# Substitutions in a minibinder against a Streptomyces I36 family protein

The target is a peptidase inhibitor family I36 protein from Streptomyces zaomyceticus.

Target sequence: MPWPPLAALAALTAAGLGLSTFLNGPDEPPASTAAGYERCAPRFVCFFSGSGGRGEMCAWEHDDAVWSEGDRACDWARKAAPRSVFDNGGADPKGFVHVAHFAANDFEDALGCVPRGARRDLALARPITSHIWATDC

Starting binder: NVALEKFRYIVENIDKLTYDDIKKIFSTIDNKEIFEFEKDVKDKKEFLRALKKKLSKEDFLDFIRAFYKRMFKYMRSQ

Folding the sequences together gives this model.
């Protein structure tokens, strides 16, 4: 028994975000109510506990050498690996618009690098404990 | 391994080196060797810890960005 379109509506919402380029044509309405990746404000990098920008979110404007500390501690990431990421970074005079992320504090054990504007599922869900804004991926 | 010797030289002589000296030594190591050094968890951890103690926060972050820029450049070229 296929569920009537709850999955299709959720898939359309997530597909709308994953297909935002398709739905962002000339007639795209102003920013809609946040679902998934749209929760990630401009100039932030956001990591999500679910795939496709779903679940709990942590967001940063700056580097963070220890995710579990400070005013923007990412509490859920202590126990769960992030499953997706959106680099909504803006222009930066020094080019710090990409995000490298690491399995250990203080930028040790590189896991990956997210280019500016990229929305990605993290296929190998590994704990992340630091990130740095970078000039290149 | 010549590249590993250069990283170890930096650690062993860290008190005698300025950040400019460290950058000059680092510039002599090619991108493939940087990629391979990243995989050497023990030596890399010791190296990064020594830099973190030696350098200002600004210079440490500058080095981290330069290191991974060159590593990612190598990875893209493969």
């Amino acid at each position: 028994m296929p569920w009537p379109p709850l999955a299709a509506l959720a898939a359309l919402t997530a597909a709308g975000l994953g297909l935002s380029t398709f739905l962002n044509g000339p007639d795209e309405p102003p920013a809609s109510t946040a679902a998934g990746y749209e929760r990630c404000a401009p100039r932030f990098v956001c990591f999500f506990s679910g795939s496709g920008g779903r679940g709990e979110m942590c967001a940063w404007e700056h580097d963070d050498a220890v995710w579990s500390e400070g005013d923007r501690a990412c509490d859920w990431a202590r126990k769960a690996a992030p499953r997706s990421v959106f680099d909504n970074g803006g222009a930066d005079p020094k080019g710090f618009v990409h995000v490298a992320h690491f399995a250990a504090n203080d930028f040790e054990d590189a896991l990956g690098c997210v280019p500016r504007g990229a929305r990605r599922d993290l296929a190998l869900a590994r704990p992340i404990t630091s990130h740095i804004w970078a000039t290149d991926c | 391994n010549v590249a590993l010797e250069k990283f170890r030289y930096i650690v062993e002589n860290i008190d005698k080196l300025t950040y400019d000296d460290i950058k000059k030594i680092f510039s002599t190591i090619d991108n493939k060797e940087i990629f391979e050094f990243e995989k050497d968890v023990k030596d890399k951890k010791e190296f990064l810890r020594a830099l973190k103690k030696k350098l200002s926060k600004e210079d440490f972050l500058d080095f981290i960005r330069a290191f991974y820029k060159r590593m990612f450049k190598y990875m893209r070229s493969q």

All structures and binding outcomes here were predicted by computation, and none was measured.

## Helix 5 and the neighboring helices

Trial 1 combined K52T and R65W. Predicted effect on affinity: strongly detrimental, relative to the starting design, which served as the first reference. Binder Lys52, on helix 4, had formed a salt bridge with target Asp106. Arg65, on helix 5, had paired with target Asp63, packed against Phe96 and Ile132, and hydrogen-bonded to the Trp133 backbone. The variant could not be placed reliably on the target. Both positive charges went together, so neither loss could be singled out.

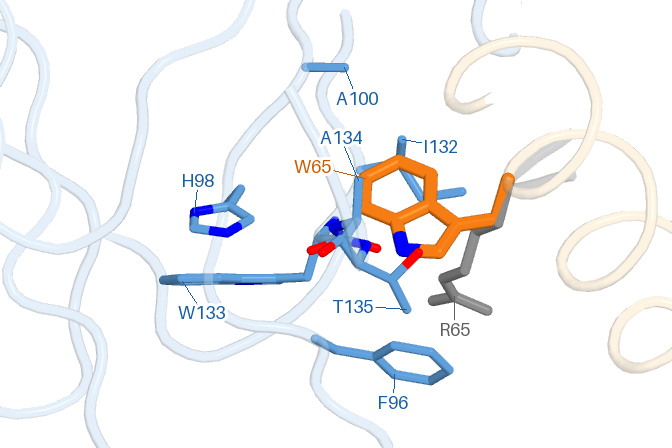
R65W laid onto the earlier pose near target Phe96, Ile132 and Trp133, with the old side chain gray, the new one orange and target residues blue. Each close-up shows one of several predicted models, with close polar atoms joined by dashes; the text goes by what most predictions agree on, which may be fewer bonds.

In trial 2, F72D was evaluated for binding, and the prediction was very unfavorable. Binder Phe72, on helix 5, had rested on target Ala100, Cys113 and Cys137. With aspartate there, no dependable complex emerged. A short, charged side chain probably could not cover this nonpolar patch, and would be costly to strip of water.

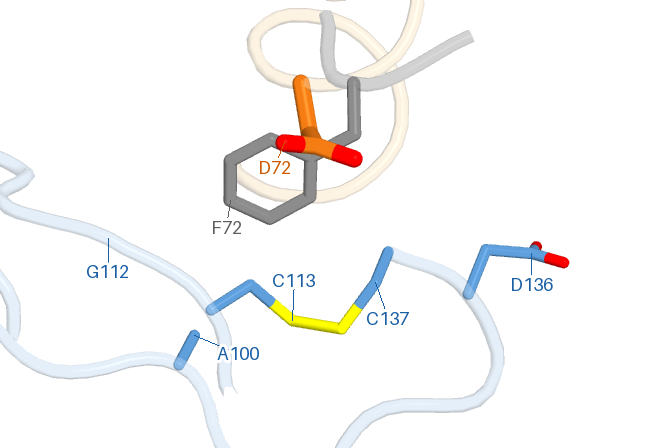
F72D beside target Ala100, Cys113 and Cys137.

Computed for R65L, in trial 3: much weaker binding, with no convincing pose. This isolated binder position 65. Leucine kept some nonpolar bulk, but could offer neither a charge to target Asp63 nor a side-chain hydrogen bond to the Trp133 backbone. The likely lesson was that arginine's reach and polar tip mattered, even among hydrophobic neighbors.

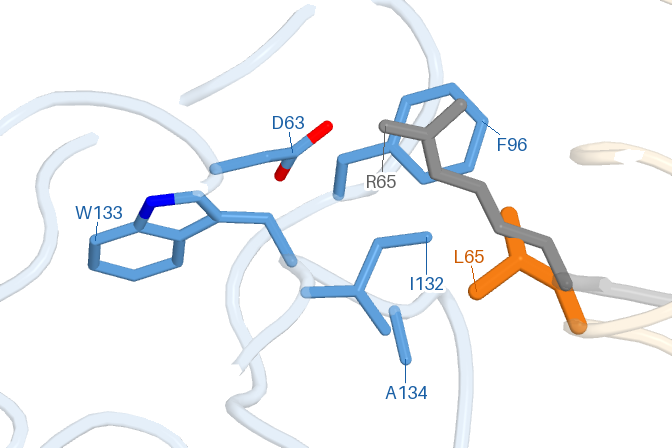
R65L among target Asp63, Phe96, Ile132 and Trp133.

Trial 4 made K52W, R65N and Y68K. Expected effect on affinity: severely detrimental. Binder Tyr68, on helix 5, had touched target Phe102 and Ala110 and hydrogen-bonded to the Phe107 backbone. Lysine brought a charge to that largely nonpolar spot, while the other substitutions removed the partners of target Asp106 and Asp63. The binding mode became uncertain, and losing Arg65 might have been enough by itself.

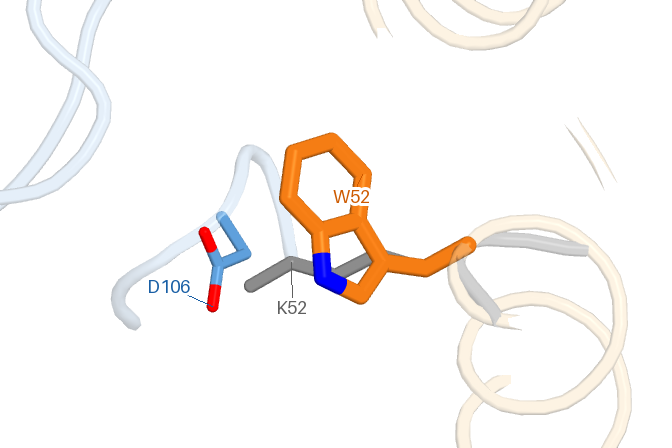
K52W laid onto the earlier pose beside target Asp106.

Trial 5 evaluated L48E, I64V and F72R, and the computed call was very unfavorable. Binder Leu48, on helix 4, had grazed target Phe107 and Glu108, while Ile64, on helix 5, had packed against Phe107 and Ile132. No reliable pose remained to inspect. Plausible problems were a glutamate near target Glu108 and, again, a charge replacing the binder's Phe72 ring.

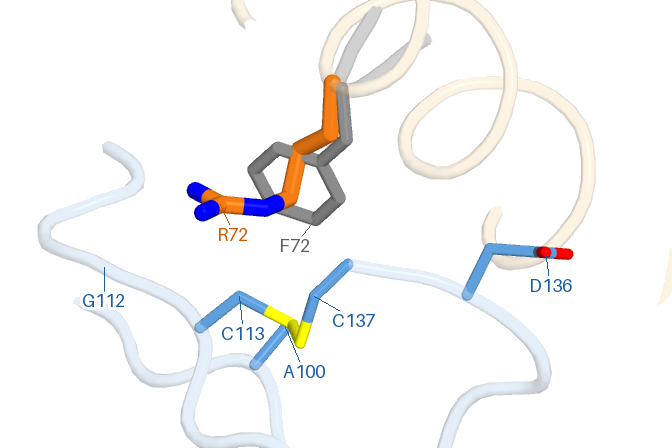
F72R laid onto the earlier pose near target Ala100, Cys113 and Cys137.

Computed for trial 6, with E38Q, K52R and R65Y: far weaker binding and no trustworthy complex. Binder Glu38, on helix 3, had hydrogen-bonded to the backbone of target Ala110. Glutamine could in principle still do that, and Arg52 kept a positive charge for target Asp106. Suspicion therefore fell mostly on Tyr65, which could not form the salt bridge to target Asp63. The starting design remained the reference.

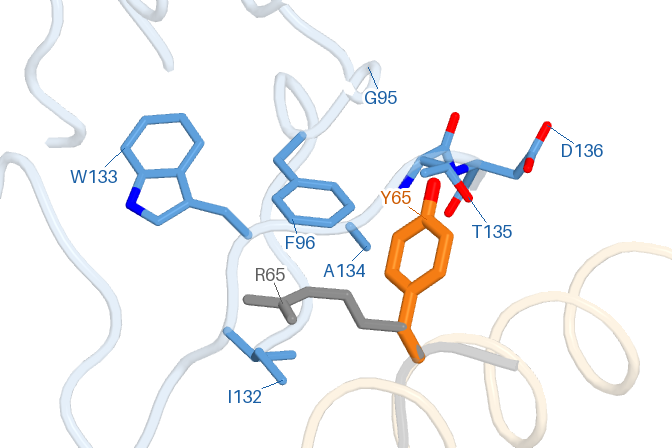
R65Y laid onto the earlier pose near target Phe96, Ile132 and Trp133.

## Target Glu108 and the C-terminal loop

Trial 7 made K45R alone. Predicted effect on affinity: beneficial. Binder Lys45, on helix 4, had only brushed target Glu108, whereas arginine packed against it and formed a salt bridge. Its longer reach and broad guanidinium group probably suited this acidic loop, enough to outweigh binder Glu38 now sitting close to the like charge of target Asp109. This variant became the reference.

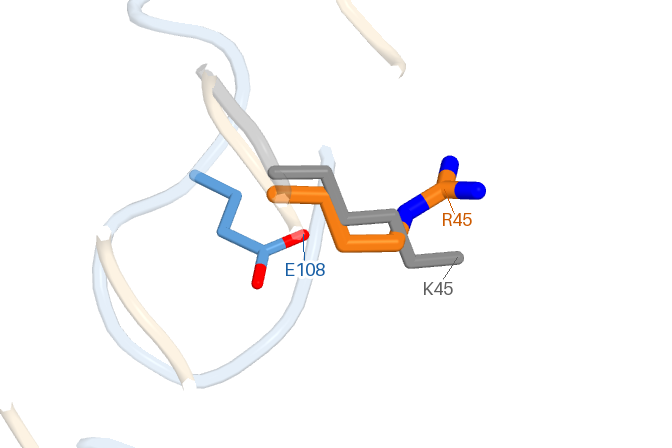
K45R beside target Glu108.

In trial 8, K69L and R76L were evaluated together, and the prediction was strongly unfavorable. In the reference, binder Lys69 had formed a salt bridge with target Asp136, and Arg76 had packed against the terminal Cys137 and hydrogen-bonded to its backbone. Leucines at these helix 5 positions could supply neither polar interaction, which may explain why the pose became unreliable. Their separate contributions remained unknown.

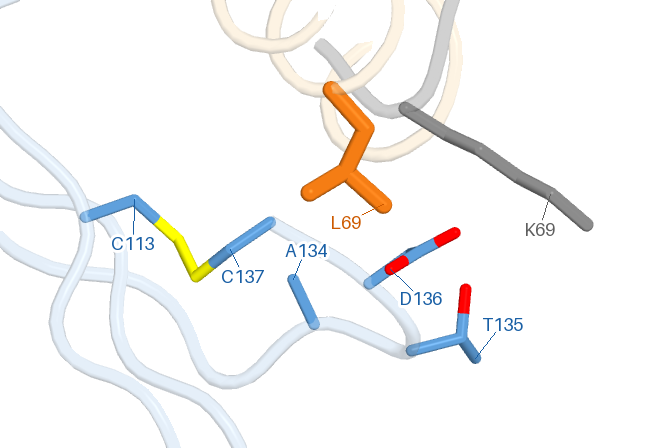
K69L near target Thr135, Asp136 and Cys137.

## The Phe102 patch and its surroundings

Computed for trial 9, with K44Q, L61E and Y68V: tighter binding, so all three passed into the new reference. Binder Val68 kept contact with target Phe102 but gave up tyrosine's contact with Ala110 and its hydrogen bond to Phe107. Binder Glu38 and Met71 now packed against Ala110, and Arg65 reached target Ala134, although Phe72 left Ala100.

On helix 5, Glu61 kept leucine's contact with target Ile132, lost Phe107, and lay near the like-charged Asp63. Gln44, on helix 4, touched the target only lightly, as lysine had. The smaller residue at 68 may have let its neighbors settle closer, but no substitution was isolated.

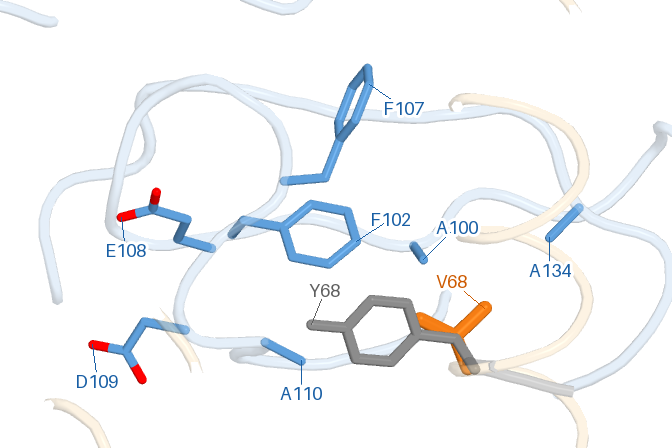
Y68V near target Phe102, Phe107 and Ala110.

Trial 10 combined L48F, R49Q and F72M. Modelled effect on affinity: strongly detrimental. Binder Arg49, on helix 4, had formed a salt bridge with target Glu108, which glutamine merely grazed. Phe48 still touched Glu108, and Met72 kept phenylalanine's contacts with target Gly112, Cys113 and Cys137. Elsewhere, binder Val68 gained target Ala100 and Phe60 lost Phe107. The missing salt bridge was a plausible cause, though flexible methionine may also have fitted less well than a ring.

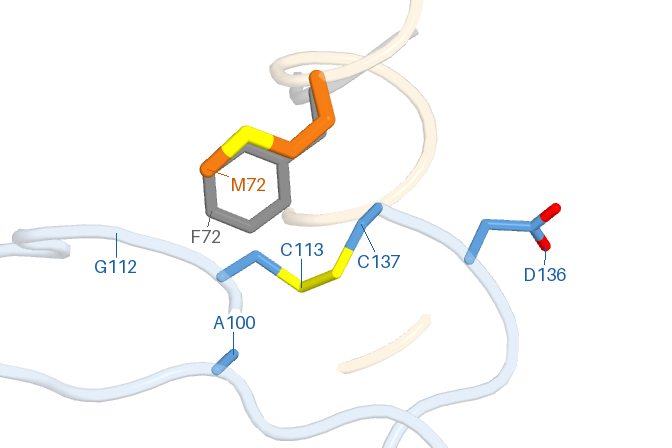
F72M beside target Gly112, Cys113 and Cys137.

In trial 11, V68A was evaluated alone, and the computed call was unfavorable. Binder Val68 had packed against target Phe102, while alanine made no steady contact. Binder Phe72 regained target Ala100, evidently without making up the difference. Position 68 seemed to need enough nonpolar bulk to reach the Phe102 ring.

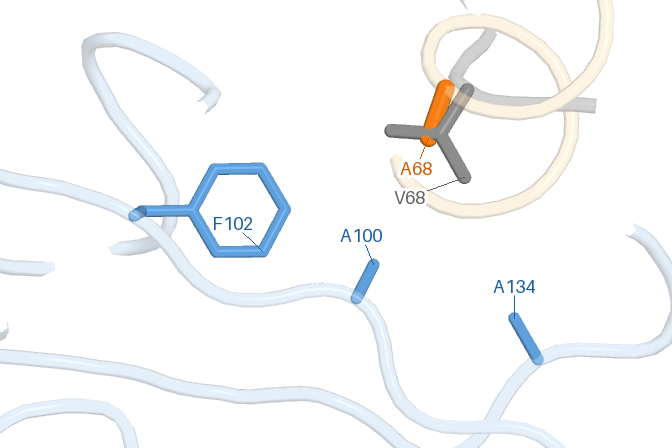
V68A near target Ala100, Phe102 and Ala134.

## The target loop from Asp106 to Ala110 and nearby contacts

Computed for trial 12, with R49G, F60A and M71L: much weaker binding and no credible pose. Each of these binder residues had touched the same target loop: Arg49 through its salt bridge with Glu108, and Phe60 and Met71, both on helix 5, by packing against Phe107 and Ala110 respectively. Removing a charge and a ring together probably weakened that hold, and glycine may also have loosened helix 4.

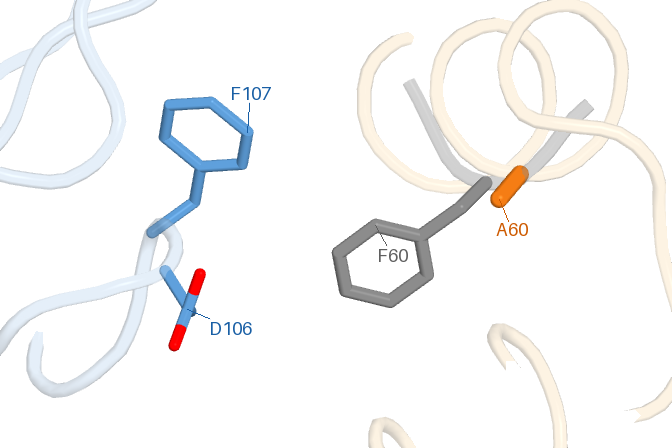
F60A beside target Asp106 and Phe107.

Trial 13 made Q44R, E61D and R76Q. Predicted effect on affinity: detrimental. Binder Arg44 gained packing and a salt bridge with target Asp109, and Asp61, like glutamate, touched target Ile132 while lying near Asp63. Gln76 kept the hydrogen bond to target Cys137 but lost the packing, and binder Glu38 stopped packing against Ala110. Those losses may have outweighed the gain; an added salt bridge did not guarantee a better design.

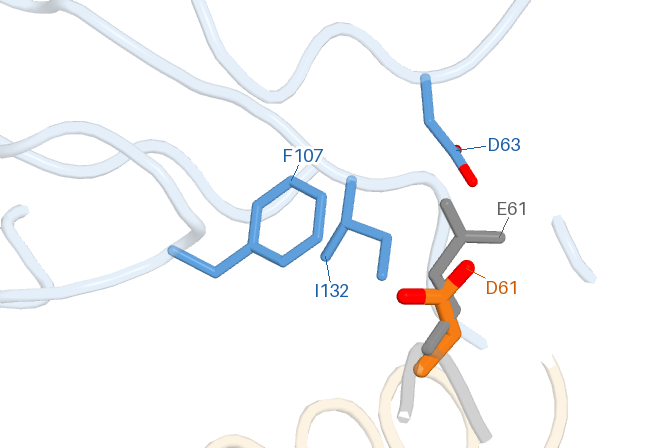
E61D near target Asp63, Phe107 and Ile132.

Trial 14 evaluated R49N and R65Y, and the prediction was very unfavorable. These binder arginines had paired with target Glu108 and Asp63 respectively, and Arg65 had also held the Trp133 backbone and nearby nonpolar residues. With both neutralized, no well-defined complex was found, as with every earlier replacement of Arg65.

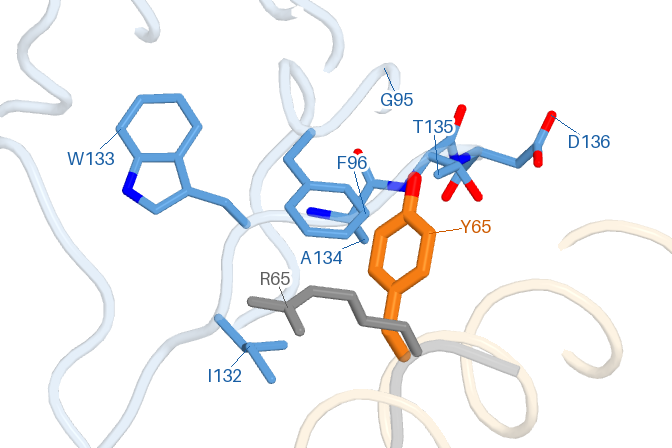
R65Y laid onto the earlier pose beside target Phe96, Ile132, Trp133 and Ala134.

Computed for trial 15, with L48F, I64P and R76E: far weaker binding. Binder Phe48 added contact with target Phe107, but Pro64 lost Ile132 and Glu76 lost its hydrogen bond, hardly reaching Cys137. The binder's Arg49 salt bridge and Met71 packing also disappeared, while Val68 gained target Ala100. Proline probably strained helix 5, and glutamate was likely a poor match for the target's acidic C-terminus.

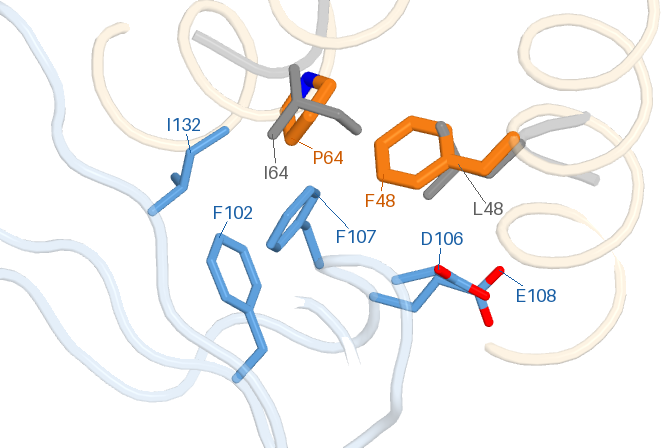
I64P and L48F near target Phe107, Glu108 and Ile132.

Trial 16 combined Q44R, E61D and V68Y. Expected effect on affinity: strongly detrimental. Binder Tyr68 recovered its original contacts with target Ala110 and the Phe107 backbone, and Phe72 regained Ala100. However, binder Glu38, Leu48 and Arg65 lost their packing against target Ala110, Glu108 and Ala134 respectively. Arg44 made no salt bridge this time, and Asp61 kept glutamate's contacts.

The drop was larger than in trial 13, which shared two of these substitutions. That hinted that tyrosine's bulk hindered its neighbors, although those variants also differed at position 76. The trial 9 design stayed the reference.

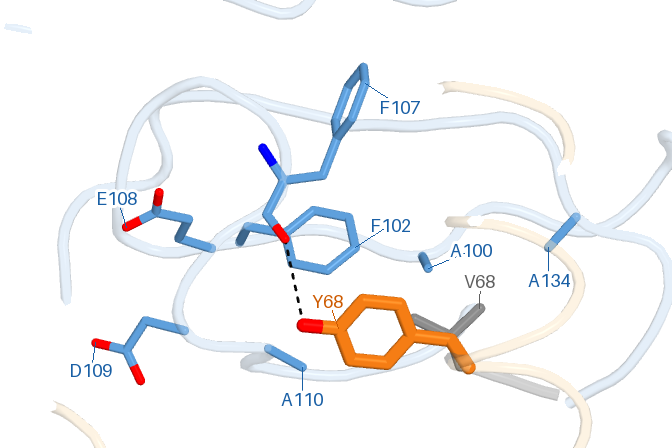
V68Y near target Phe102, Phe107 and Ala110.

## Outlying positions and the Ile132 contact

In trial 17, E33D and I34V were evaluated, and the computed call was favorable, making this the reference. Neither of these helix 3 positions contacted the target steadily, before or after. Binder Glu38 was no longer close to target Asp109 and Phe72 regained Ala100, while Arg65 lost Ala134. A small shift that eased charge repulsion was conceivable, but the contacts gave no direct explanation.

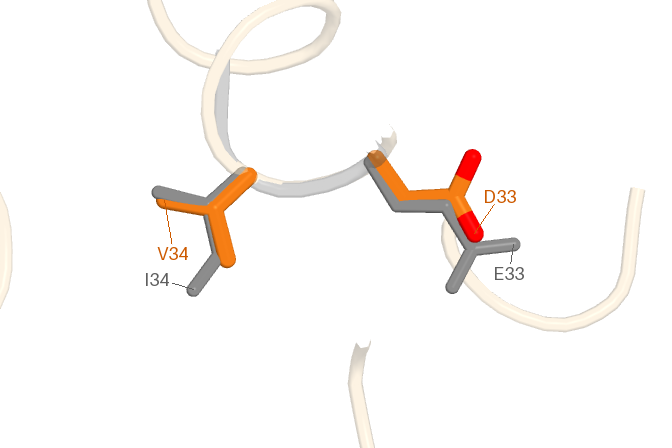
E33D and I34V, with no target residue close enough to draw.

Computed for trial 18, with D21E, I64V and M75E: tighter binding, and all three were kept. Binder Val64 packed against target Phe107 and Ile132 just as isoleucine had. Position 21 on helix 2 and position 75 on helix 5 had no steady target contact in either form, so the contacts did not explain the gain. Valine was at least tolerated at 64, suggesting that the other substitutions had caused the drop in trial 5.

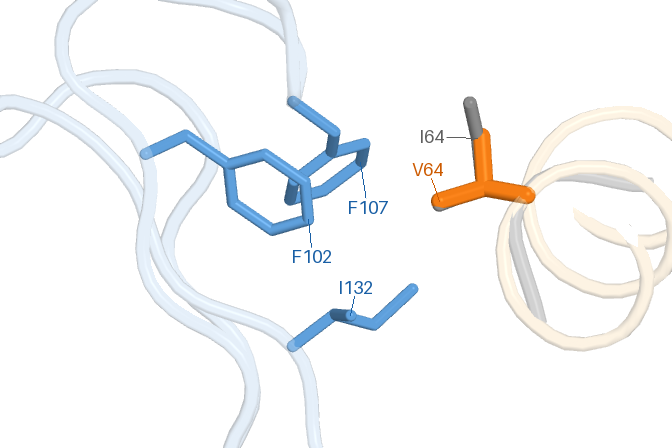
I64V among target Phe102, Phe107 and Ile132.

## The interface as a whole

The trial 18 design was the best overall, with a confidently modelled interface and far better predicted binding than the start. It carried D21E, E33D, I34V, K44Q, K45R, L61E, I64V, Y68V and M75E.

Final binder: NVALEKFRYIVENIDKLTYDEIKKIFSTIDNKDVFEFEKDVKDQREFLRALKKKLSKEDFEDFVRAFVKRMFKYERSQ

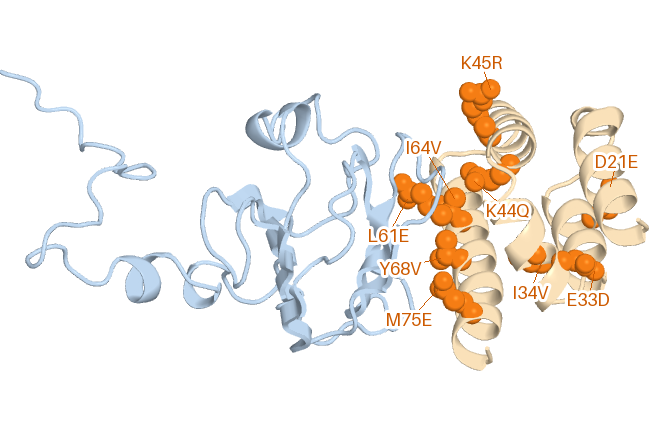
The final complex, with the target pale blue, the binder pale orange and side chains that differ from the start as orange spheres.

The predictions favored a nonpolar face on helix 5 laid against the target's strands and neighboring loops. Binder Phe72 covered target Ala100, Gly112, Cys113 and Cys137. Position 68 did best in designs with a modest branched side chain on target Phe102, and position 64 accepted valine or isoleucine against Phe107 and Ile132. Binder Phe60 and Met71 added packing on target Phe107 and Ala110, while Glu38 and Lys39 hydrogen-bonded to the Ala110 backbone.

Around that face, the predictions favored long, positive side chains opposite the target's acidic groups. The clearest case was binder Arg65, which joined a salt bridge to Asp63 with packing and a backbone hydrogen bond. Arginine was also preferred at 45, although in the final model it only packed against target Glu108, with Arg49 supplying the salt bridge. Binder Lys52, Lys69 and Arg76 met target Asp106, Asp136 and Cys137, but were only changed in combinations, so their individual importance was less certain.

The predictions argued against replacing Arg65, putting a charge at 72 or shrinking 68 to alanine. More tentatively, they disfavored proline at 64, a return to tyrosine at 68, and stripping positive charge from the binder positions facing Glu108 and the target's C-terminus.